Student: A tyrosine stands out on one strand of this site, with a phenylalanine and an isoleucine offering more hydrophobic surface. The target is an SbsA Ig-like domain-containing protein from Oscillospiraceae.

Target sequence: MMLLITMAFVIPANAASTRAISVEPDINFDGTRATCSVLIFGDRTTDEIVATMELRQGGRLIDDWSASGYGILKISETATVARNTTYTLEIDYSINGVSKTPVSISRTNR

Starting 63-residue minibinder: QRRRYAPPSEADNEAYERALSRARAGESPEERRRELERAYPVLRRIFELQGVEFSPSEAERLV

Here is the predicted structure of the unmutated complex.
Amino acid sequence: MMLLITMAFVIPANAASTRAISVEPDINFDGTRATCSVLIFGDRTTDEIVATMELRQGGRLIDDWSASGYGILKISETATVARNTTYTLEIDYSINGVSKTPVSISRTNR
Amino acid sequence: QRRRYAPPSEADNEAYERALSRARAGESPEERRRELERAYPVLRRIFELQGVEFSPSEAERLV
């Protein structure tokens, strides 16, 4: 007779969330200036948010920016860009020390 | 290029969470919006503590 049982141990999801409510990147072009931003909402104001925002032209890094905060994090910065050129803004972020899937957008400055 | 902010106080956290919970519990879009608007002073404080200018349109993302 086999001995009983390793009980499945259910740990309540509790004190700290690892989920962002939203991650909202944007690139706004004005001539040769790009305003790059991201707004991140955590599930709770106790959520520590750490983010790096990177602007790339193909494989070439144009600039990057980092910040951290609690519950809400906004990064808004400018970069010099060329017309008729496509740029990618990538957001790498963590919530309460847990790295999340990066979010990216691409836009073309005409 | 790194900026850091202090965590909100426990009281600010509790007020924020209560206000959002009330807004999210609304049975209609109109009720949820009304409750969110009532929460604006608390939301503004949290935004400002994190160096973010308060924007009602951005706050709508919370509900």
């Amino acid at each position: 007779m086999m001995l009983l049982i390793t009980m499945a141990f259910v740990i309540p999801a509790n004190a700290a969330s690892t989920r962002a409510i939203s991650v909202e990147p944007d690139i706004n072009f004005d001539g040769t200036r790009a305003t790059c931003s991201v707004l991140i909402f955590g599930d709770r104001t106790t959520d520590e948010i750490v983010a790096t925002m990177e602007l790339r032209q193909g494989g070439r890094l144009i600039d990057d920016w980092s910040a951290s905060g609690y519950g809400i994090l906004k990064i808004s910065e400018t970069a010099t860009v060329a017309r008729n050129t496509t740029y990618t803004l990538e957001i790498d972020y963590s919530i309460n020390g847990v790295s999340k899937t990066p979010v990216s957008i691409s836009r073309t400055n005409r | 290029q790194r900026r850091r902010y202090a965590p909100p106080s426990e009281a600010d956290n509790e007020a924020y969470e209560r206000a959002l919970s009330r807004a999210r519990a609304g049975e209609s879009p109109e009720e949820r919006r009304r409750e969110l608007e009532r929460a604006y002073p608390v939301l503004r404080r949290i935004f400002e503590l994190q160096g973010v200018e308060f924007s009602p349109s951005e706050a709508e993302r919370l509900v």

How do they meet?

Tutor: Every structure and outcome here is a computer prediction, not a measurement. The binder's first strand pairs with the target's strand around S68, and its prolines rest on that tyrosine, Y70. Its first helix meets the target's R44 to T46 loop, and the rest covers target L39, F41 and I72.

Student: What does Y to F at binder position 5 do to predicted binding?

Tutor: Nothing. Either ring only grazes target S68 and Y70, so the hydroxyl seems dispensable. The starting design remains the current lead.

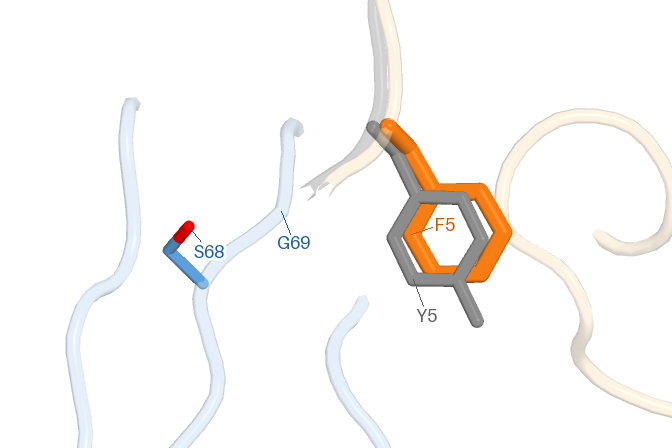
Y to F at position 5 near target S68 and G69, with the old side chain gray, the new one orange and target residues blue. These views use one predicted model apiece and draw its polar contacts as dashes; a bond that most other predictions lack is treated as absent in the text.

Student: True or false: R to P at position 3, E to D at 58 and L to E at 62 would together outperform the current lead.

Tutor: False, the variant is predicted to do far worse, with no reliable docking. Binder R3 pairs its backbone with target S68, E58 forms a salt bridge with target K74, and L62 rests on target F41. Proline lacks a backbone NH, aspartate shortens the reach, and glutamate puts charge against a ring. Any could be responsible.

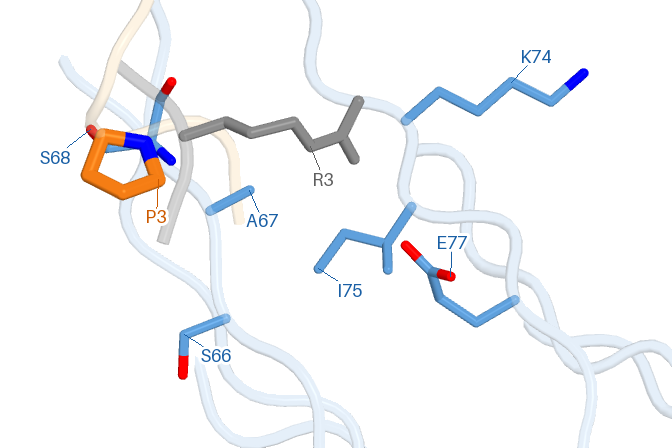
R to P at position 3, overlaid on the earlier pose, near target S66, A67, S68 and K74.

Student: Which way does predicted binding move with E to D at position 17?

Tutor: Sharply upward, making this the current lead. Surprisingly, this first-helix residue loses its salt bridge with target R44 and makes no stable contact. Elsewhere, binder Y5 gains a backbone hydrogen bond with target S68, and binder I46 meets target I72. Perhaps the shorter side chain lets the binder settle better.

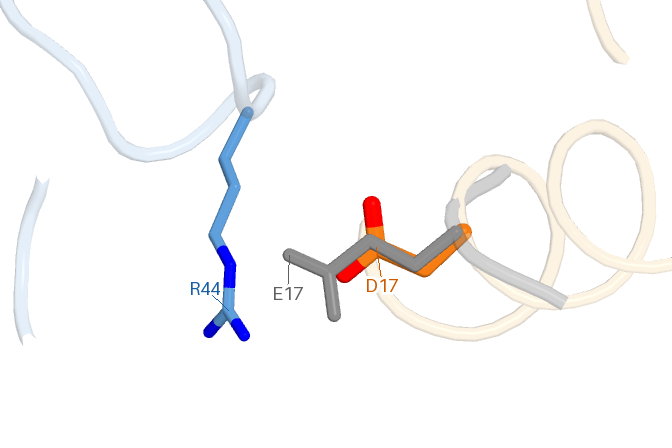
E to D at position 17, with target R44.

Student: A verdict on Q to R at position 1, P to R at 7 and Q to R at 50?

Tutor: Decline, predicted to be large, with no convincing placement. Binder Q1 only brushes the target, but P7 and Q50 both lean on target Y70, and Q50 hydrogen-bonds to its backbone. Losing that bond could matter, though the substitutions cannot be separated.

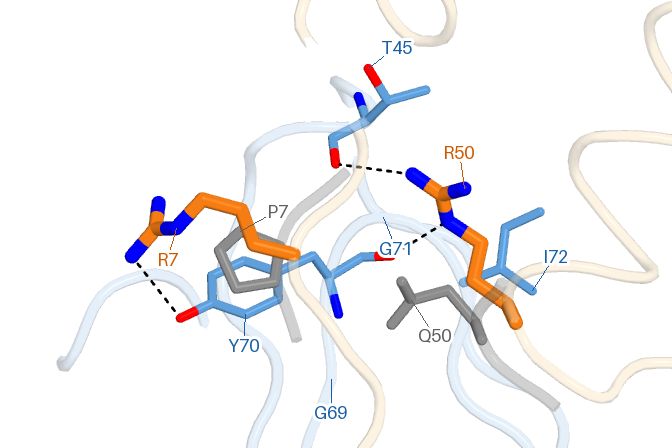
Q to R at position 50 and P to R at 7, near target G69, Y70 and I72.

Student: True or false: R to I at position 3, Y to F at 5 and R to Y at 61 would beat the current lead.

Tutor: False, the prediction is much poorer. Binder position 3 loses its backbone bond to target S66, and position 5 its bond to S68. Binder Y61 lies against target E24, L39 and F41 but cannot keep arginine's salt bridge with E24. Both strand pairing and charge pairing may contribute.

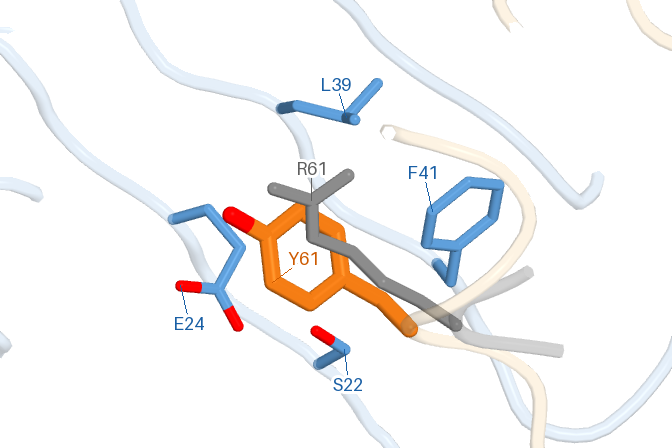
R to Y at position 61, with target S22, E24, L39 and F41.

Student: And the direction for R to P at position 4?

Tutor: Steeply downward in the prediction, leaving no trustworthy pose. Binder R4 hardly reaches target E48 and S68, but it sits in the pairing strand, which proline probably distorts.

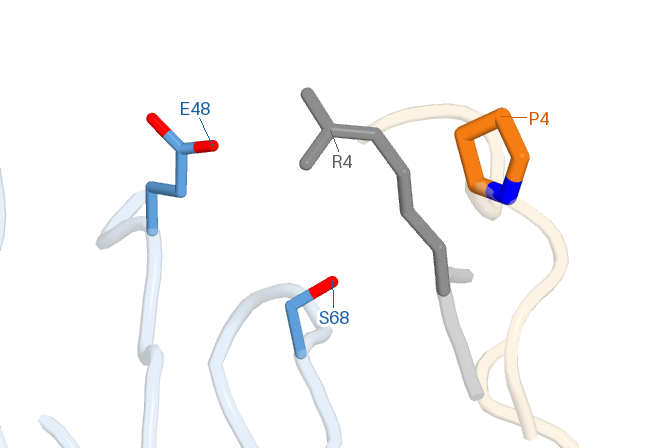
R to P at position 4, with target E48 and S68.

Student: Give me a verdict on R to Q at position 4 with E to Y at 58.

Tutor: Improvement, as predicted, and this becomes the current lead. Binder Q4 still only skims target S68. In the third helix, Y58 covers target L39 and F41, where glutamate reached just L39. Binder Q50 and V52 also take over from I46 against target I72. An aromatic ring plausibly suits this hydrophobic patch, though neither substitution is isolated.

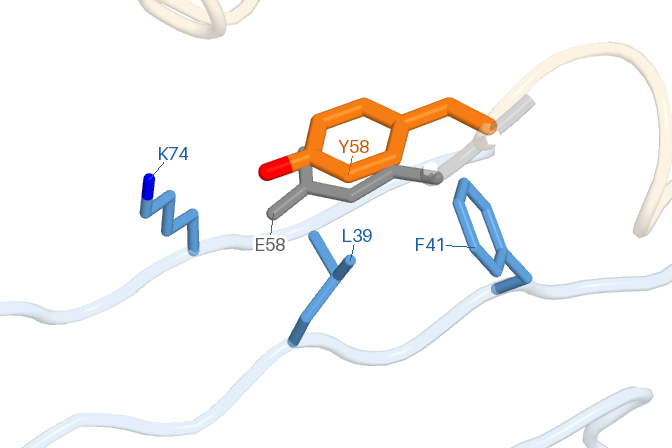
E to Y at position 58, with target L39, F41 and K74.

Student: True or false: R to D at position 3 would outperform the current lead.

Tutor: False, it is expected to fall far behind. The backbone bonds to target S66 and S68 survive, while binder Y5 loses contact with target G69. That explains little; the reversed charge or aspartate's weak preference for strands may matter.

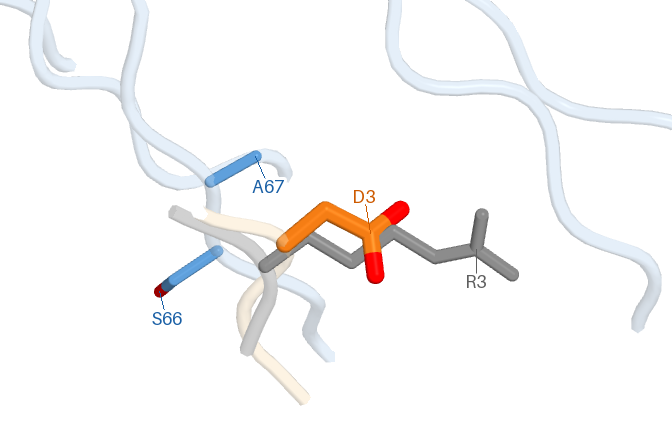
R to D at position 3, with target S66 and A67.

Student: Which direction for Q to L at position 1 with Q to M at 50?

Tutor: Far downward by prediction, with no dependable binding mode. In the current lead, binder Q1 hydrogen-bonds to target W65, and Q50 to the backbone of target Y70 while nestling against G69 and I72. Neither hydrophobic replacement can make those side-chain bonds, which may explain the loss.

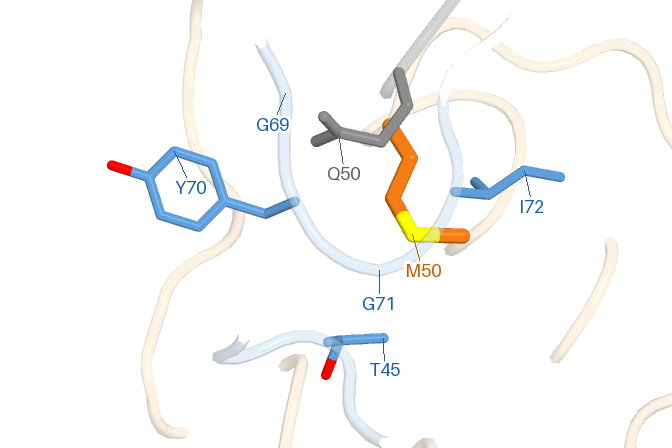
Q to M at position 50, overlaid on the earlier pose, near target G69, Y70 and I72.

Student: Y to F at position 5, P to R at 7 and F to Y at 47?

Tutor: Improvement in predicted binding, so all three enter the current lead. Binder F5 keeps its backbone bond and adds contact with target L73. Binder R7 lies against target Y70, as proline did, and also hydrogen-bonds to it. Binder Y47 stays on target I72. The added bond is an attractive explanation, but the credit cannot be assigned.

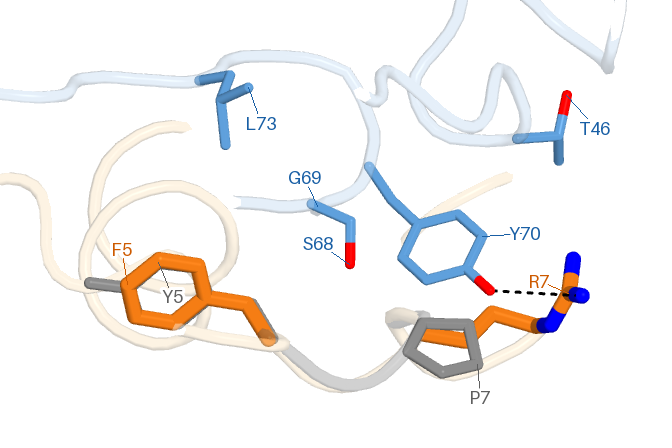
Y to F at position 5 and P to R at 7, near target S68, G69, Y70 and L73.

Student: True or false: going back from F to Y at position 5 would outperform the current lead.

Tutor: False, the two are predicted to roughly tie, so F stays. Both bond to target S68 through the backbone and touch G69 and L73. The preceding gain therefore probably comes from binder position 7, 47 or both.

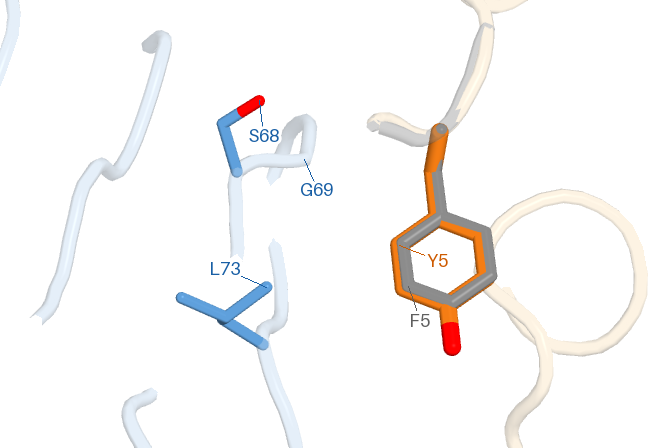
F to Y at position 5, with target S68, G69 and L73.

Student: Which way for N to V at position 13?

Tutor: Downward: predicted binding weakens. Binder N13 hydrogen-bonds to target T45 and touches both T45 and T46, while valine keeps only T46. Binder D17 also loses a salt bridge with target R44, which it has acquired in the current lead. This polar loop seems to favor a hydrogen-bonding partner.

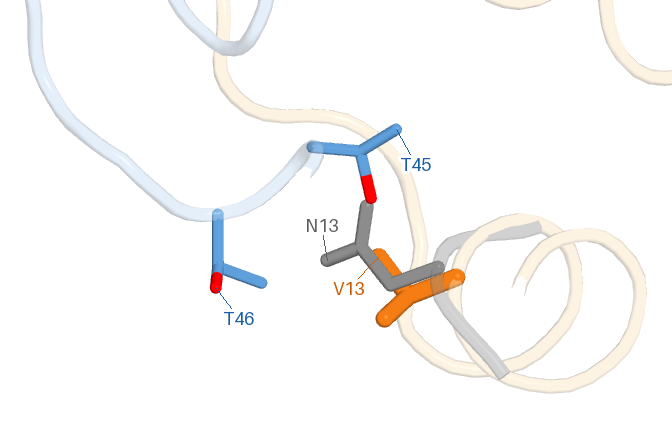
N to V at position 13, with target T45 and T46.

Student: A verdict on Y to P at position 16 with Y to S at 58?

Tutor: Decline, a large one in the model, which finds no credible pose. Binder Y16 rests on target R44 and T45, and Y58 on L39 and F41. Both rings vanish, and proline may also disrupt the first helix.

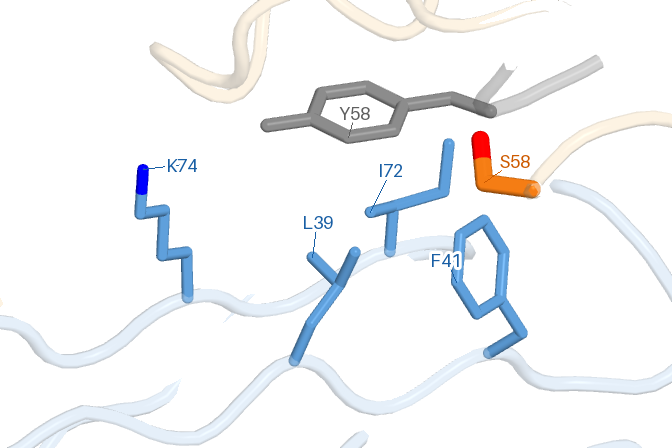
Y to S at position 58, with target L39, F41, I72 and K74.

Student: True or false: Q to S at position 4 with F to H at 5 would beat the current lead.

Tutor: False, the prediction is about level, and the current lead stays. Both new residues add hydrogen bonds to target S68, but histidine gives up phenylalanine's contacts with target G69 and L73. These changes may offset each other.

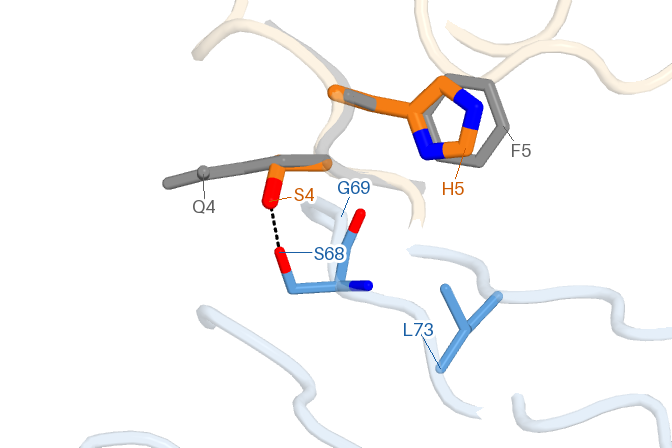
F to H at position 5 and Q to S at 4, with target S68, G69 and L73.

Student: Any movement with Q to N at position 4?

Tutor: No real change is predicted, so Q stays. Asparagine hydrogen-bonds to target S68, which glutamine scarcely touches. An exposed bond may gain little over bonding to water.

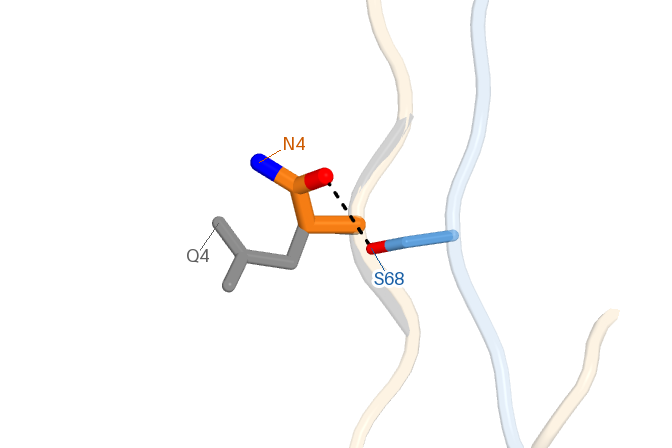
Q to N at position 4, with target S68.

Student: A word for Q to L at position 4 with V to M at 52?

Tutor: Decline, according to the prediction. Binder L4 remains peripheral. In the loop after the second helix, M52 reaches target L39 and K74 as well as valine's partner I72, but binder R2 loses its packing against target S66, and binder R61 against E24. The longer side chain may shift the fit, though leucine could contribute.

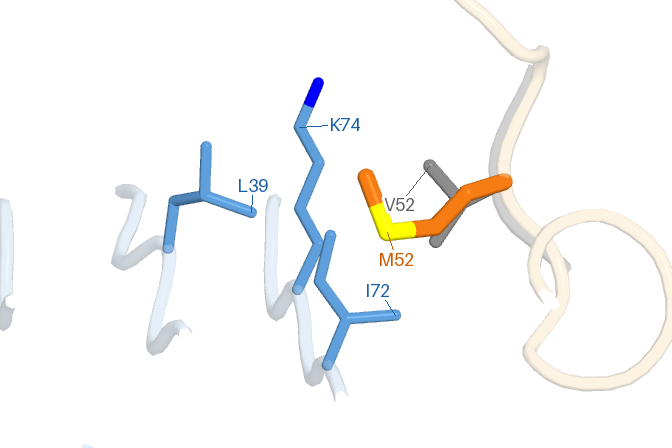
V to M at position 52, with target L39, I72 and K74.

Student: True or false: R to D at position 7 would outperform the current lead.

Tutor: False, it is predicted to do far worse. Aspartate still touches target Y70 but loses the hydrogen bond. A short, negative side chain probably suits that electron-rich ring poorly.

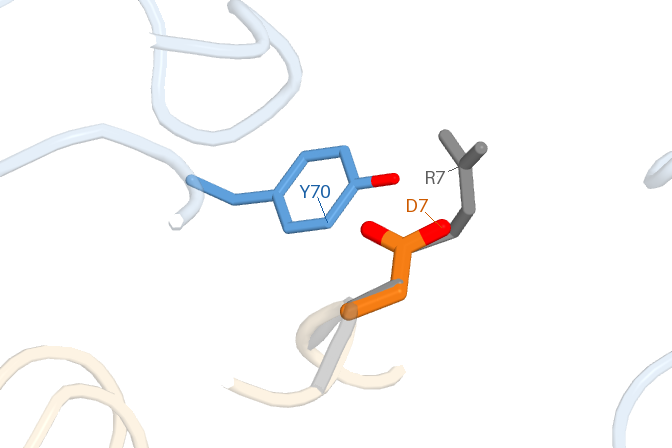
R to D at position 7, with the old binder overlaid on the new pose, beside target Y70.

Student: Which design comes out best overall?

Tutor: The current lead, with R to Q at position 4, Y to F at 5, P to R at 7, E to D at 17, F to Y at 47 and E to Y at 58. It is predicted to bind far better than the start, with a confidently modelled interface.

Its sequence: QRRQFARPSEADNEAYDRALSRARAGESPEERRRELERAYPVLRRIYELQGVEFSPSYAERLV

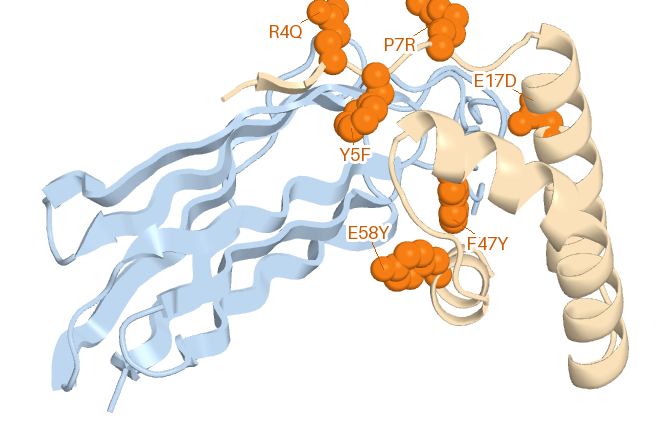
The final complex, with the target pale blue, the binder pale orange and side chains that differ from the start as orange spheres.

Student: So what does this target want from a binder?

Tutor: The predictions favor a strand paired with target S66 and S68, with arginine at binder position 3 and either phenylalanine or tyrosine at 5. Position 4 accepts several polar residues. Around target Y70, they favor side chains that both pack and hydrogen-bond, namely binder R7 and Q50. The target's R44 to T46 loop suits binder N13, Y16 and D17.

Over target L39, F41 and I72, the best design places aromatic rings at binder positions 47 and 58 and a compact valine at 52, while binder R61 pairs with target E24. Support for several of these comes only from combined substitutions. The predictions disfavor proline in the pairing strand, aspartate at binder position 3 or 7, and trading hydrogen-bonding side chains at the interface for hydrophobic ones.